# Side-chain substitutions in a minibinder for a 4-fold beta flower protein

The target is a 4-fold beta flower protein from Pseudomonadota.

Target sequence: MRAAFLMIALVTTFAPAYAAQEISLFSSSGEAVAYVAVDDDLTIYLWEGKPVAYLVPINDTEFNVFSFEGTHLGWFVSGLLRDHEGNAACAVKGAISMTNLEGLKGLKELKPLKGLKELTPLRPLFSSTWSQVPCEGLLQQ

Starting binder sequence: MKIVKFNMYAFSEDSGLLQMMPVKFKAPDDISEEDLQKEIAKHAEEKLDEFEEEVLEKEEELKQ

Predicted structure:
Amino acid sequence: MRAAFLMIALVTTFAPAYAAQEISLFSSSGEAVAYVAVDDDLTIYLWEGKPVAYLVPINDTEFNVFSFEGTHLGWFVSGLLRDHEGNAACAVKGAISMTNLEGLKGLKELKPLKGLKELTPLRPLFSSTWSQVPCEGLLQQ
Amino acid sequence: MKIVKFNMYAFSEDSGLLQMMPVKFKAPDDISEEDLQKEIAKHAEEKLDEFEEEVLEKEEELKQ
Repeated sequence: MRAAFLMIALVTTFAPAYAAQEISLFSSSGEAVAYVAVDDDLTIYLWEGKPVAYLVPINDTEFNVFSFEGTHLGWFVSGLLRDHEGNAACAVKGAISMTNLEGLKGLKELKPLKGLKELTPLRPLFSSTWSQVPCEGLLQQ
Repeated sequence: MKIVKFNMYAFSEDSGLLQMMPVKFKAPDDISEEDLQKEIAKHAEEKLDEFEEEVLEKEEELKQ
């Protein structure tokens, strides 16, 4: 009985993201500005519902970030969306110390067709330093 | 037989880790859509159980 409760508590470190899960992306100010729609082909929507980017797996835990035009925008690794200098532009809730309450999401717009992806650039050393480009600005390049 | 492939994902807010879990299985070429969805759900559930056991085993090893 008590051992079963302990086993259940240990399982809570990972939540399955196989249905309708949306992972909020926060700016350095702690505002939710975008989200990853996991069940929608890993699409990144701005909070108002505009589709701007998507994730492409590199391996089991690391992802390239592409615009729909096929431009490489950066990397999503360990809850940080990093620019081409390796600095964090966006963070998931657990990767930032303070977050504001999340507002209502806008209605999703129709996704464009994906353009031809460019070759990914050489990956820099990653840091936790905030990028000079804000999250919503990186996602819309 | 045809090969059916799909990806599952698990996300941890504590670590910020988005984990991809690929799933692959063989199915008859003439499988109905209804039966295909049942097989997908079955394999997805098995993959989740496998992943959860893997996490528990790693946590137990770290206690030693």

All structures and binding effects described here are computed, and none has been measured.

## Design 1

With p.Glu13Asp + p.Met20Phe, predicted affinity falls below that of the parent sequence (the best binder so far, here the starting one). In the binder's loop, Asp13, like glutamate, only grazes the target. On its second strand, Phe20 keeps methionine's contacts with target Pro57 and Asp60 and also reaches target Phe63. However, the binder shifts, and its Tyr9 loses Phe63. The new ring may compete for that surface, although the two substitutions cannot be separated.

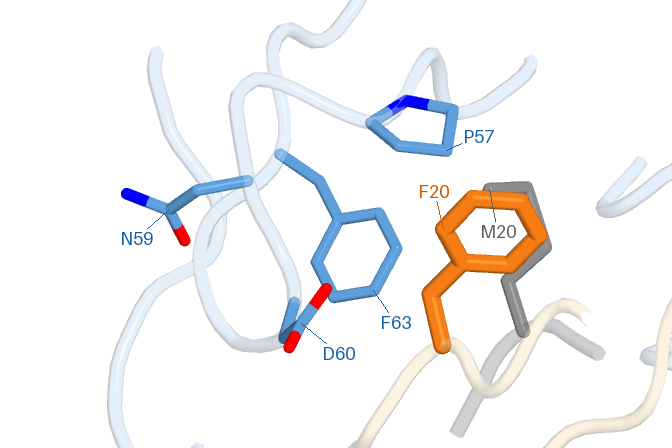
The p.Met20Phe substitution near target Pro57, Asp60 and Phe63, with the old side chain gray, the new one orange and target residues blue. In every panel, a dashed line is a polar contact in that particular model; the text counts only contacts that most of the models share.

## Design 2

The modelled interface deteriorates with p.Tyr9Trp. On the binder's first strand, both rings lie against the hydrophobic patch of target Val38, Leu42 and Phe63. Accommodating the larger indole seems to displace the binder: its Leu18 and Gln19 gain contacts, but its Met20 no longer packs against target Pro57 and Asp60.

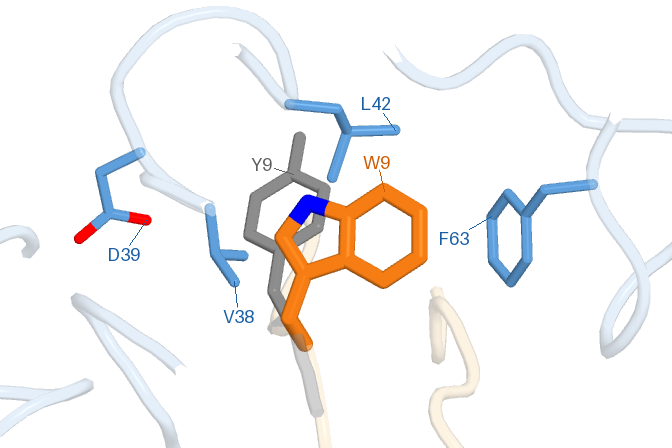
p.Tyr9Trp beside target Val38, Leu42 and Phe63, with the old binder superimposed on the new pose.

## Design 3

Predicted affinity falls sharply with p.Gly16Arg + p.Leu56Arg, and no reliable binding arrangement emerges. In the parent sequence, Gly16 of the second strand forms a backbone hydrogen bond with target Gly79, whereas helical Leu56 has no stable target contact. A long side chain could obstruct that close backbone approach, making Arg16 the likelier, though unproven, cause.

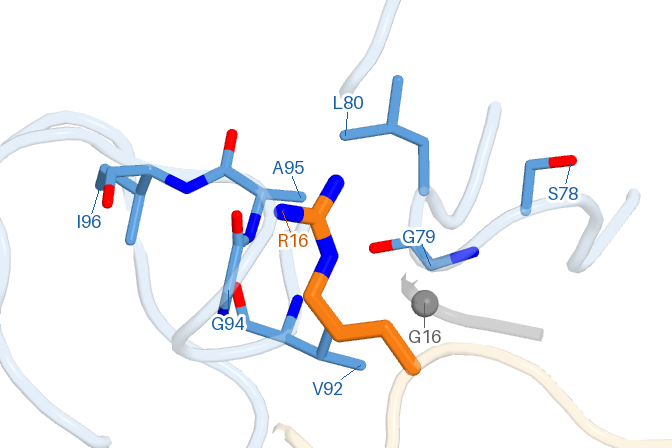
p.Gly16Arg near target Ser78, Gly79 and Leu80, with the variant superimposed on the earlier pose.

## Design 4

The pair p.Ala10Leu + p.Leu18Arg makes the modelled interface deteriorate severely, leaving the binder's placement uncertain. Its first-strand Ala10 has no lasting target contact in the parent sequence, but second-strand Leu18 rests on target Phe63 and Phe76. Burying a charge in place of leucine is probably costly, though Leu10 may contribute.

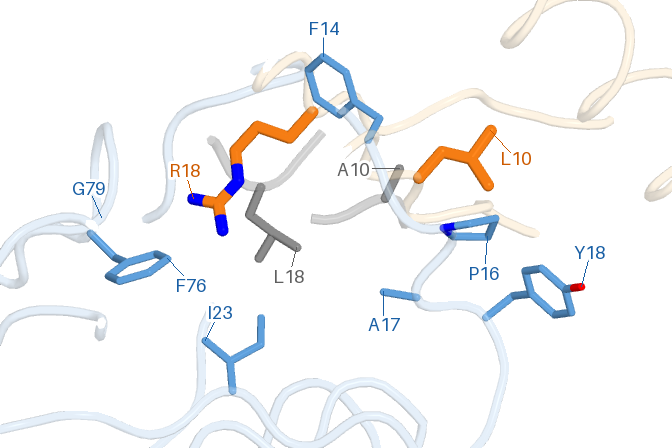
p.Ala10Leu + p.Leu18Arg near target Tyr18, Ile23 and Phe76, with the variant superimposed on the earlier pose.

## Design 5

With p.Leu17Ile + p.Met21Ile, predicted affinity rises. Both positions lie on the binder's second strand. Ile17 packs against target Thr61 as leucine does, and neither residue at 21 engages the target consistently. The pose shifts, but the contacts do not explain the gain. Isoleucine's β-branched side chain favors strands and may stabilize this one. This design becomes the parent sequence.

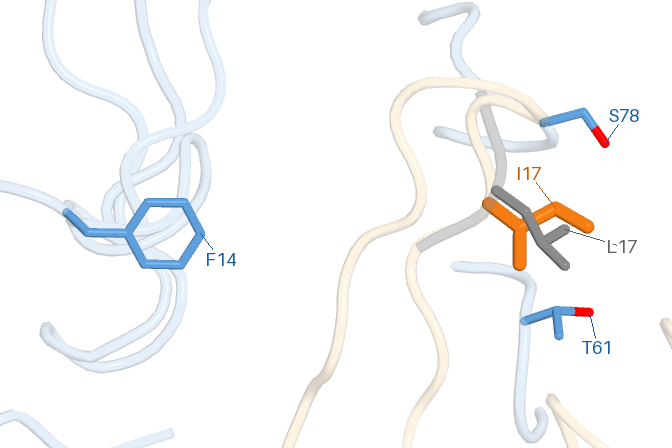
p.Leu17Ile beside target Phe14, Thr61 and Ser78.

## Design 6

The modelled interface improves with p.Gln19Tyr. On the binder's second strand, glutamine only brushes target Asp60 and Thr61, whereas tyrosine settles against Thr61 as the pose adjusts. A rigid ring plausibly covers the threonine better than a flexible amide does. Tyr19 is carried forward.

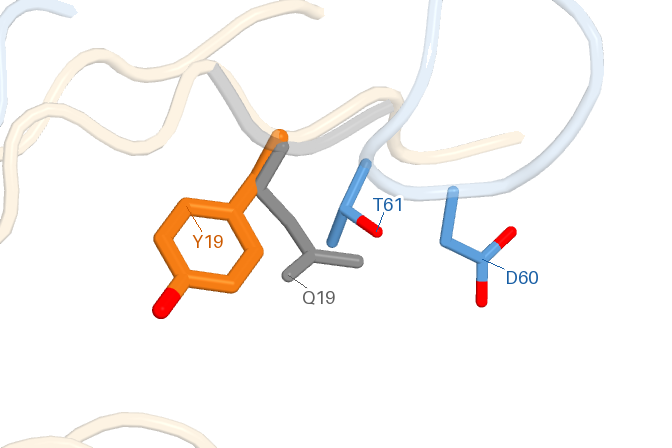
p.Gln19Tyr beside target Asp60 and Thr61.

## Design 7

Combining p.Tyr9Trp + p.Phe11Trp causes predicted affinity to fall. On the binder's first strand, Trp9 retains tyrosine's partners and adds target Pro57, while Trp11 keeps phenylalanine's contacts with target Ile23 and Val92. Yet the binder moves, and its Leu18 loses target Phe76. Extra bulk again seems to disturb packing elsewhere. Because Trp9 is already unfavorable alone, the effect of Trp11 remains unclear.

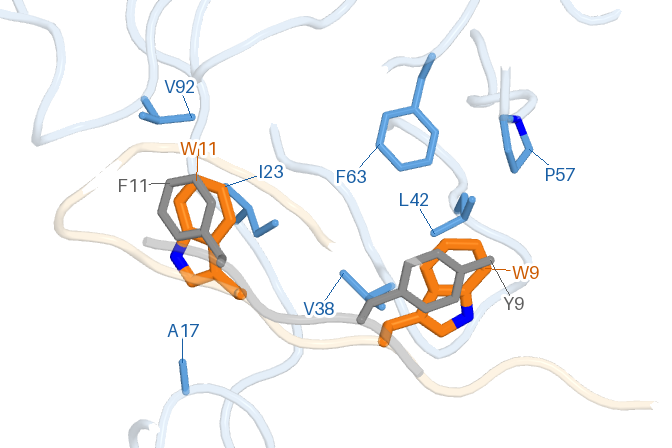
p.Tyr9Trp + p.Phe11Trp among target Ile23, Val38, Leu42, Pro57, Phe63 and Val92.

## Design 8

Predicted affinity is essentially unchanged by p.Ile40Asn + p.Glu52Lys. Neither position in the binder's helix holds a steady target contact before or after, which may explain why added polarity and a charge reversal are tolerated despite a shift in pose. The parent sequence stays.

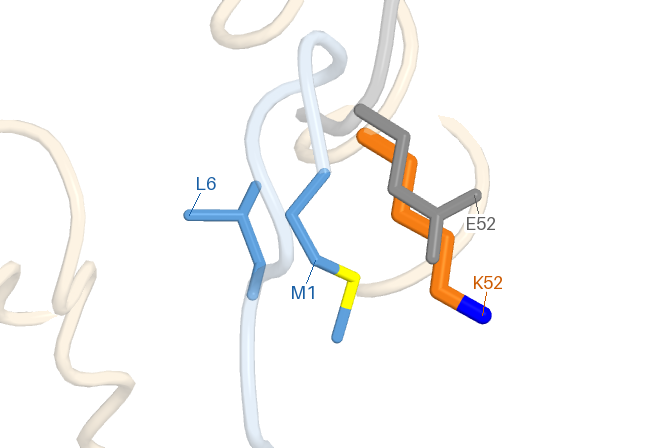
p.Glu52Lys near target Met1 and Leu6.

## Design 9

With p.Phe11Tyr + p.Ile21Met, the modelled interface improves. First-strand Tyr11 keeps target Ile23, exchanges packing against target Val92 for Met7, and forms a backbone hydrogen bond with Met7. That bond does not involve the new hydroxyl, so any help from this group is probably indirect. Binder Met21, restored on the second strand, still makes no stable target contact. Tyr11 is thus the likelier contributor, though it is not tested alone. Both substitutions enter the parent sequence.

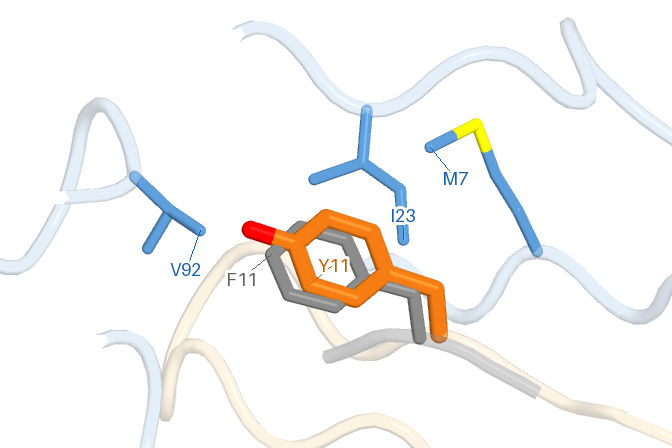
p.Phe11Tyr beside target Met7, Ile23 and Val92.

## Design 10

The substitutions p.Ala10Ile + p.Lys63Arg leave the modelled interface about as good as before. On the binder's first strand, Ala10 only skims target Met7 and Ile8, and Ile10 finds no steady partner in the shifted pose. Helical position 63 stays positive and unengaged. Neither side chain appears important, and neither substitution is retained.

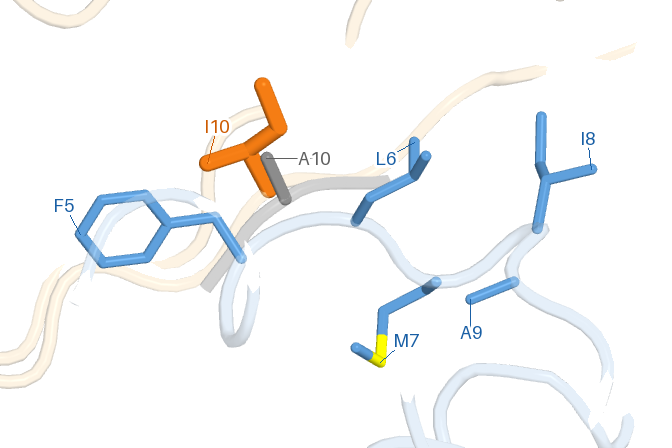
p.Ala10Ile near target Met7, Ile8 and Ala9.

## Design 11

Predicted affinity falls with p.Tyr9His. Binder His9 preserves the first strand's backbone hydrogen bond to target Ala9 and its packing against target Val38 and Leu42. It loses target Phe63, which binder Met20 now contacts. Histidine appears too small or polar for this patch and tryptophan too bulky, suggesting a close fit for tyrosine.

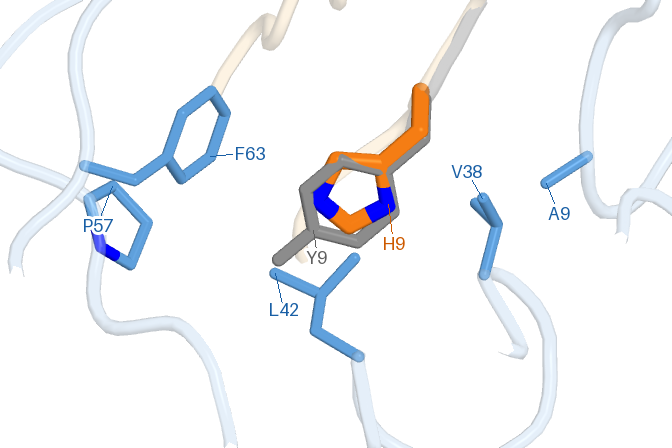
p.Tyr9His beside target Ala9, Val38, Leu42 and Phe63.

## Design 12

Alone, p.Lys63Gln makes no appreciable difference to predicted affinity. Neither side chain at this end of the binder's helix engages the target steadily, so the charge seems dispensable. The parent sequence keeps lysine.

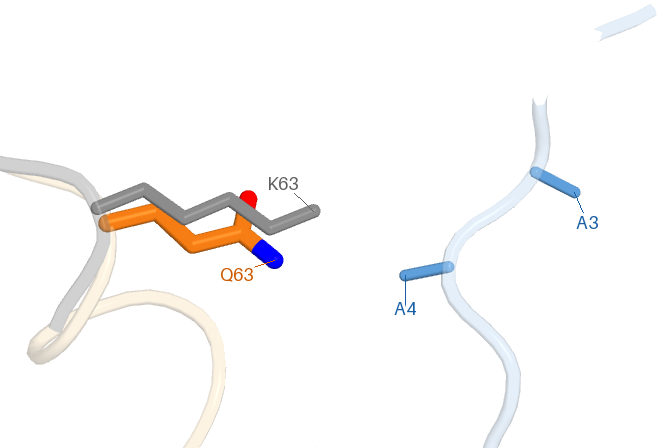
p.Lys63Gln near target Ala3 and Ala4.

## Design 13

The modelled interface deteriorates greatly with p.Tyr19Arg. Second-strand Arg19 still packs against target Thr61 but forms no salt bridge with neighboring Asp60. The pose shifts, and although binder Tyr11 gains target Gln21, binder Lys58 loses its salt bridge to Asp60. Together with the earlier glutamine, this suggests that position 19 prefers a ring to a flexible polar chain.

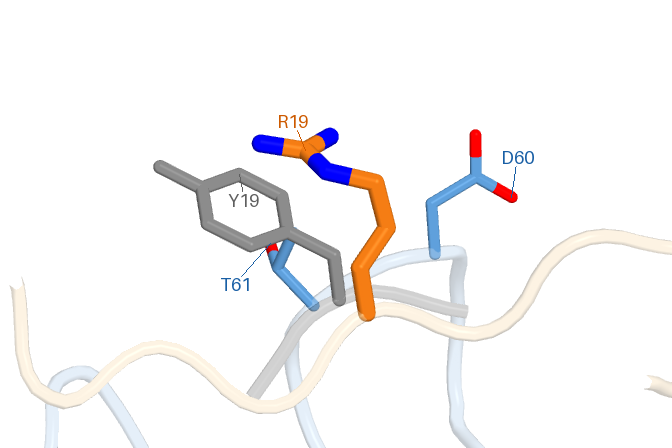
p.Tyr19Arg beside target Asp60 and Thr61.

## Design 14

With p.Ala10Ser + p.Leu18Thr, predicted affinity falls steeply. Binder Leu18 sits against target Ile23, Phe63 and Phe76 in the parent sequence. The variant docks differently, with Thr18 packing and backbone-bonding to target Leu110 and Ser10 grazing target Ala4 and Phe5. Threonine is probably too short and polar to anchor the original site, though serine's role is unresolved.

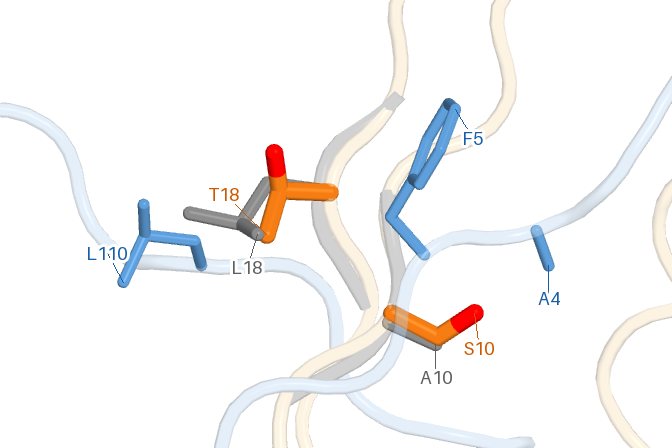
p.Ala10Ser + p.Leu18Thr near target Ala4, Phe5 and Leu110, with the old binder superimposed on the new pose.

## Design 15

Predicted affinity holds roughly level with p.Ala10Gly + p.Glu52Ala. The binder shifts, and first-strand Gly10 trades alanine's faint contacts for a light touch on target Phe5. Helical Glu52 packs against target Ile8 in the current parent sequence, and alanine loses this contact, which therefore seems minor. Neither substitution is kept.

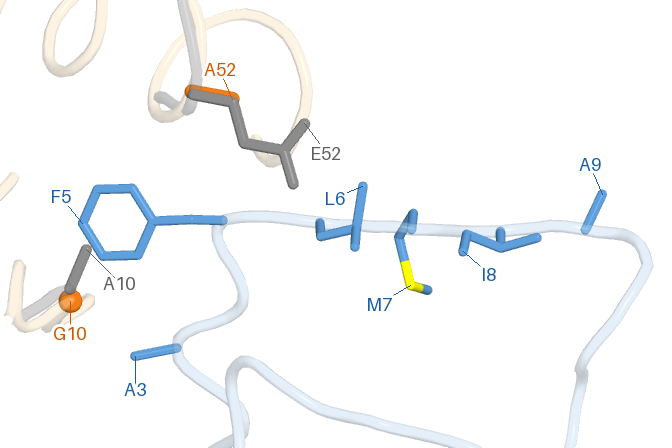
p.Ala10Gly + p.Glu52Ala near target Phe5, Met7 and Ile8.

## Design 16

The modelled interface deteriorates drastically with p.Glu13Asp + p.Leu18Tyr, and the binder cannot be placed with confidence. In the parent sequence, loop residue Glu13 lies against target Phe5, while Leu18 occupies the hydrophobic site at target Ile23, Phe63 and Phe76. Tyrosine may crowd that site or bury an unpaired hydroxyl. The shorter Asp13, also present in the unfavorable design 1, could share responsibility.

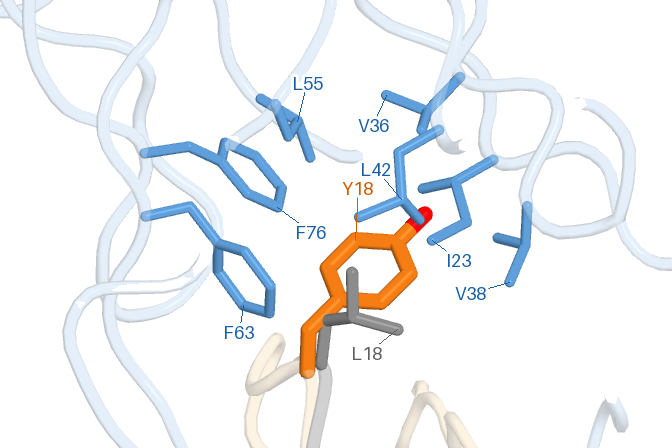
p.Leu18Tyr among target Ile23, Phe63 and Phe76, with the variant superimposed on the earlier pose.

## Design 17

Predicted affinity scarcely changes with p.Ala41Ser. In the binder's helix, alanine has no stable target contact and serine only brushes target Thr12, apparently too lightly to matter. The parent sequence stands.

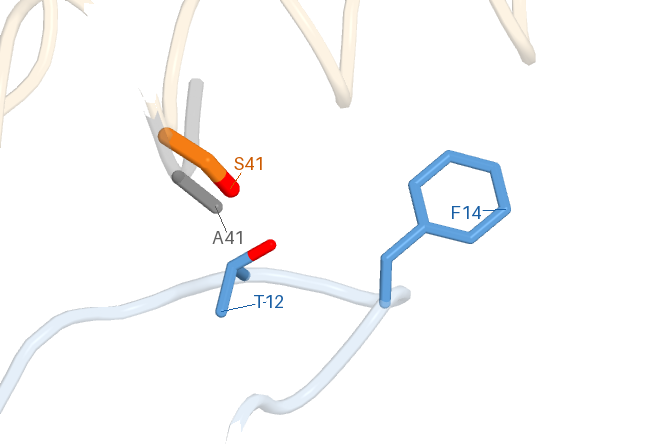
p.Ala41Ser near target Thr12 and Phe14.

## The resulting binder

Design 9 is the best overall. It differs from the start by p.Phe11Tyr + p.Leu17Ile + p.Gln19Tyr, has a confidently modelled interface, and is far higher in predicted affinity.

Its sequence: MKIVKFNMYAYSEDSGILYMMPVKFKAPDDISEEDLQKEIAKHAEEKLDEFEEEVLEKEEELKQ

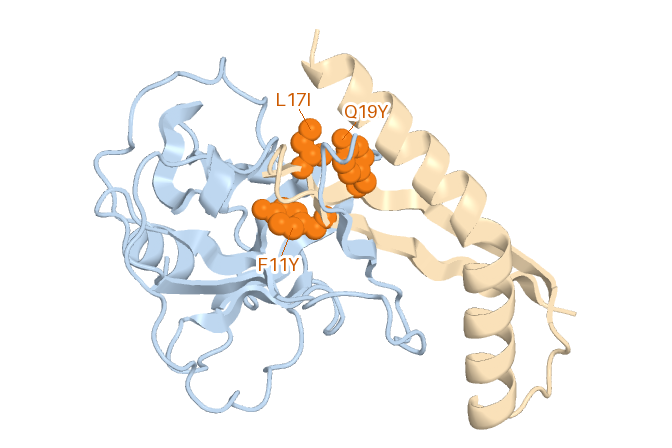
The final complex, with the target pale blue, the binder pale orange and side chains that differ from the start as orange spheres.

## What the predictions favor

The predictions favor two binder strands that combine backbone hydrogen bonds with well-fitted hydrophobic side chains. On the first, Tyr9 covers target Val38, Leu42 and Phe63, and Tyr11 lies against target Met7 and Ile23. Their backbones pair with target Ala9 and Met7, respectively.

On the second strand, position 18 appears to need a medium-sized aliphatic residue, such as leucine, against target Ile23, Phe63 and Phe76. Isoleucine at 17 and an aromatic ring at 19 suit target Thr61. Compact Gly16 and flexible Met20 make backbone bonds to target Gly79 and Asp60.

The binder's loop and helix add support. Glu13 and Asp14 meet target Phe5 and Ala4, while Ala44, Leu48, Phe51 and Val55 pack against target Leu10, Tyr18, Ile8 and Leu6, respectively. Binder Lys58 forms a salt bridge with target Asp60. Binder positions 21, 40, 41, 52 and 63 look permissive, and position 10 tolerates glycine or isoleucine.

The clearest substitutions to avoid in the binder are tryptophan or histidine at 9 and arginine at 19. Aspartate at 13, arginine at 16, phenylalanine at 20, and arginine, threonine or tyrosine at 18 also look unfavorable, although each is tested only alongside another substitution.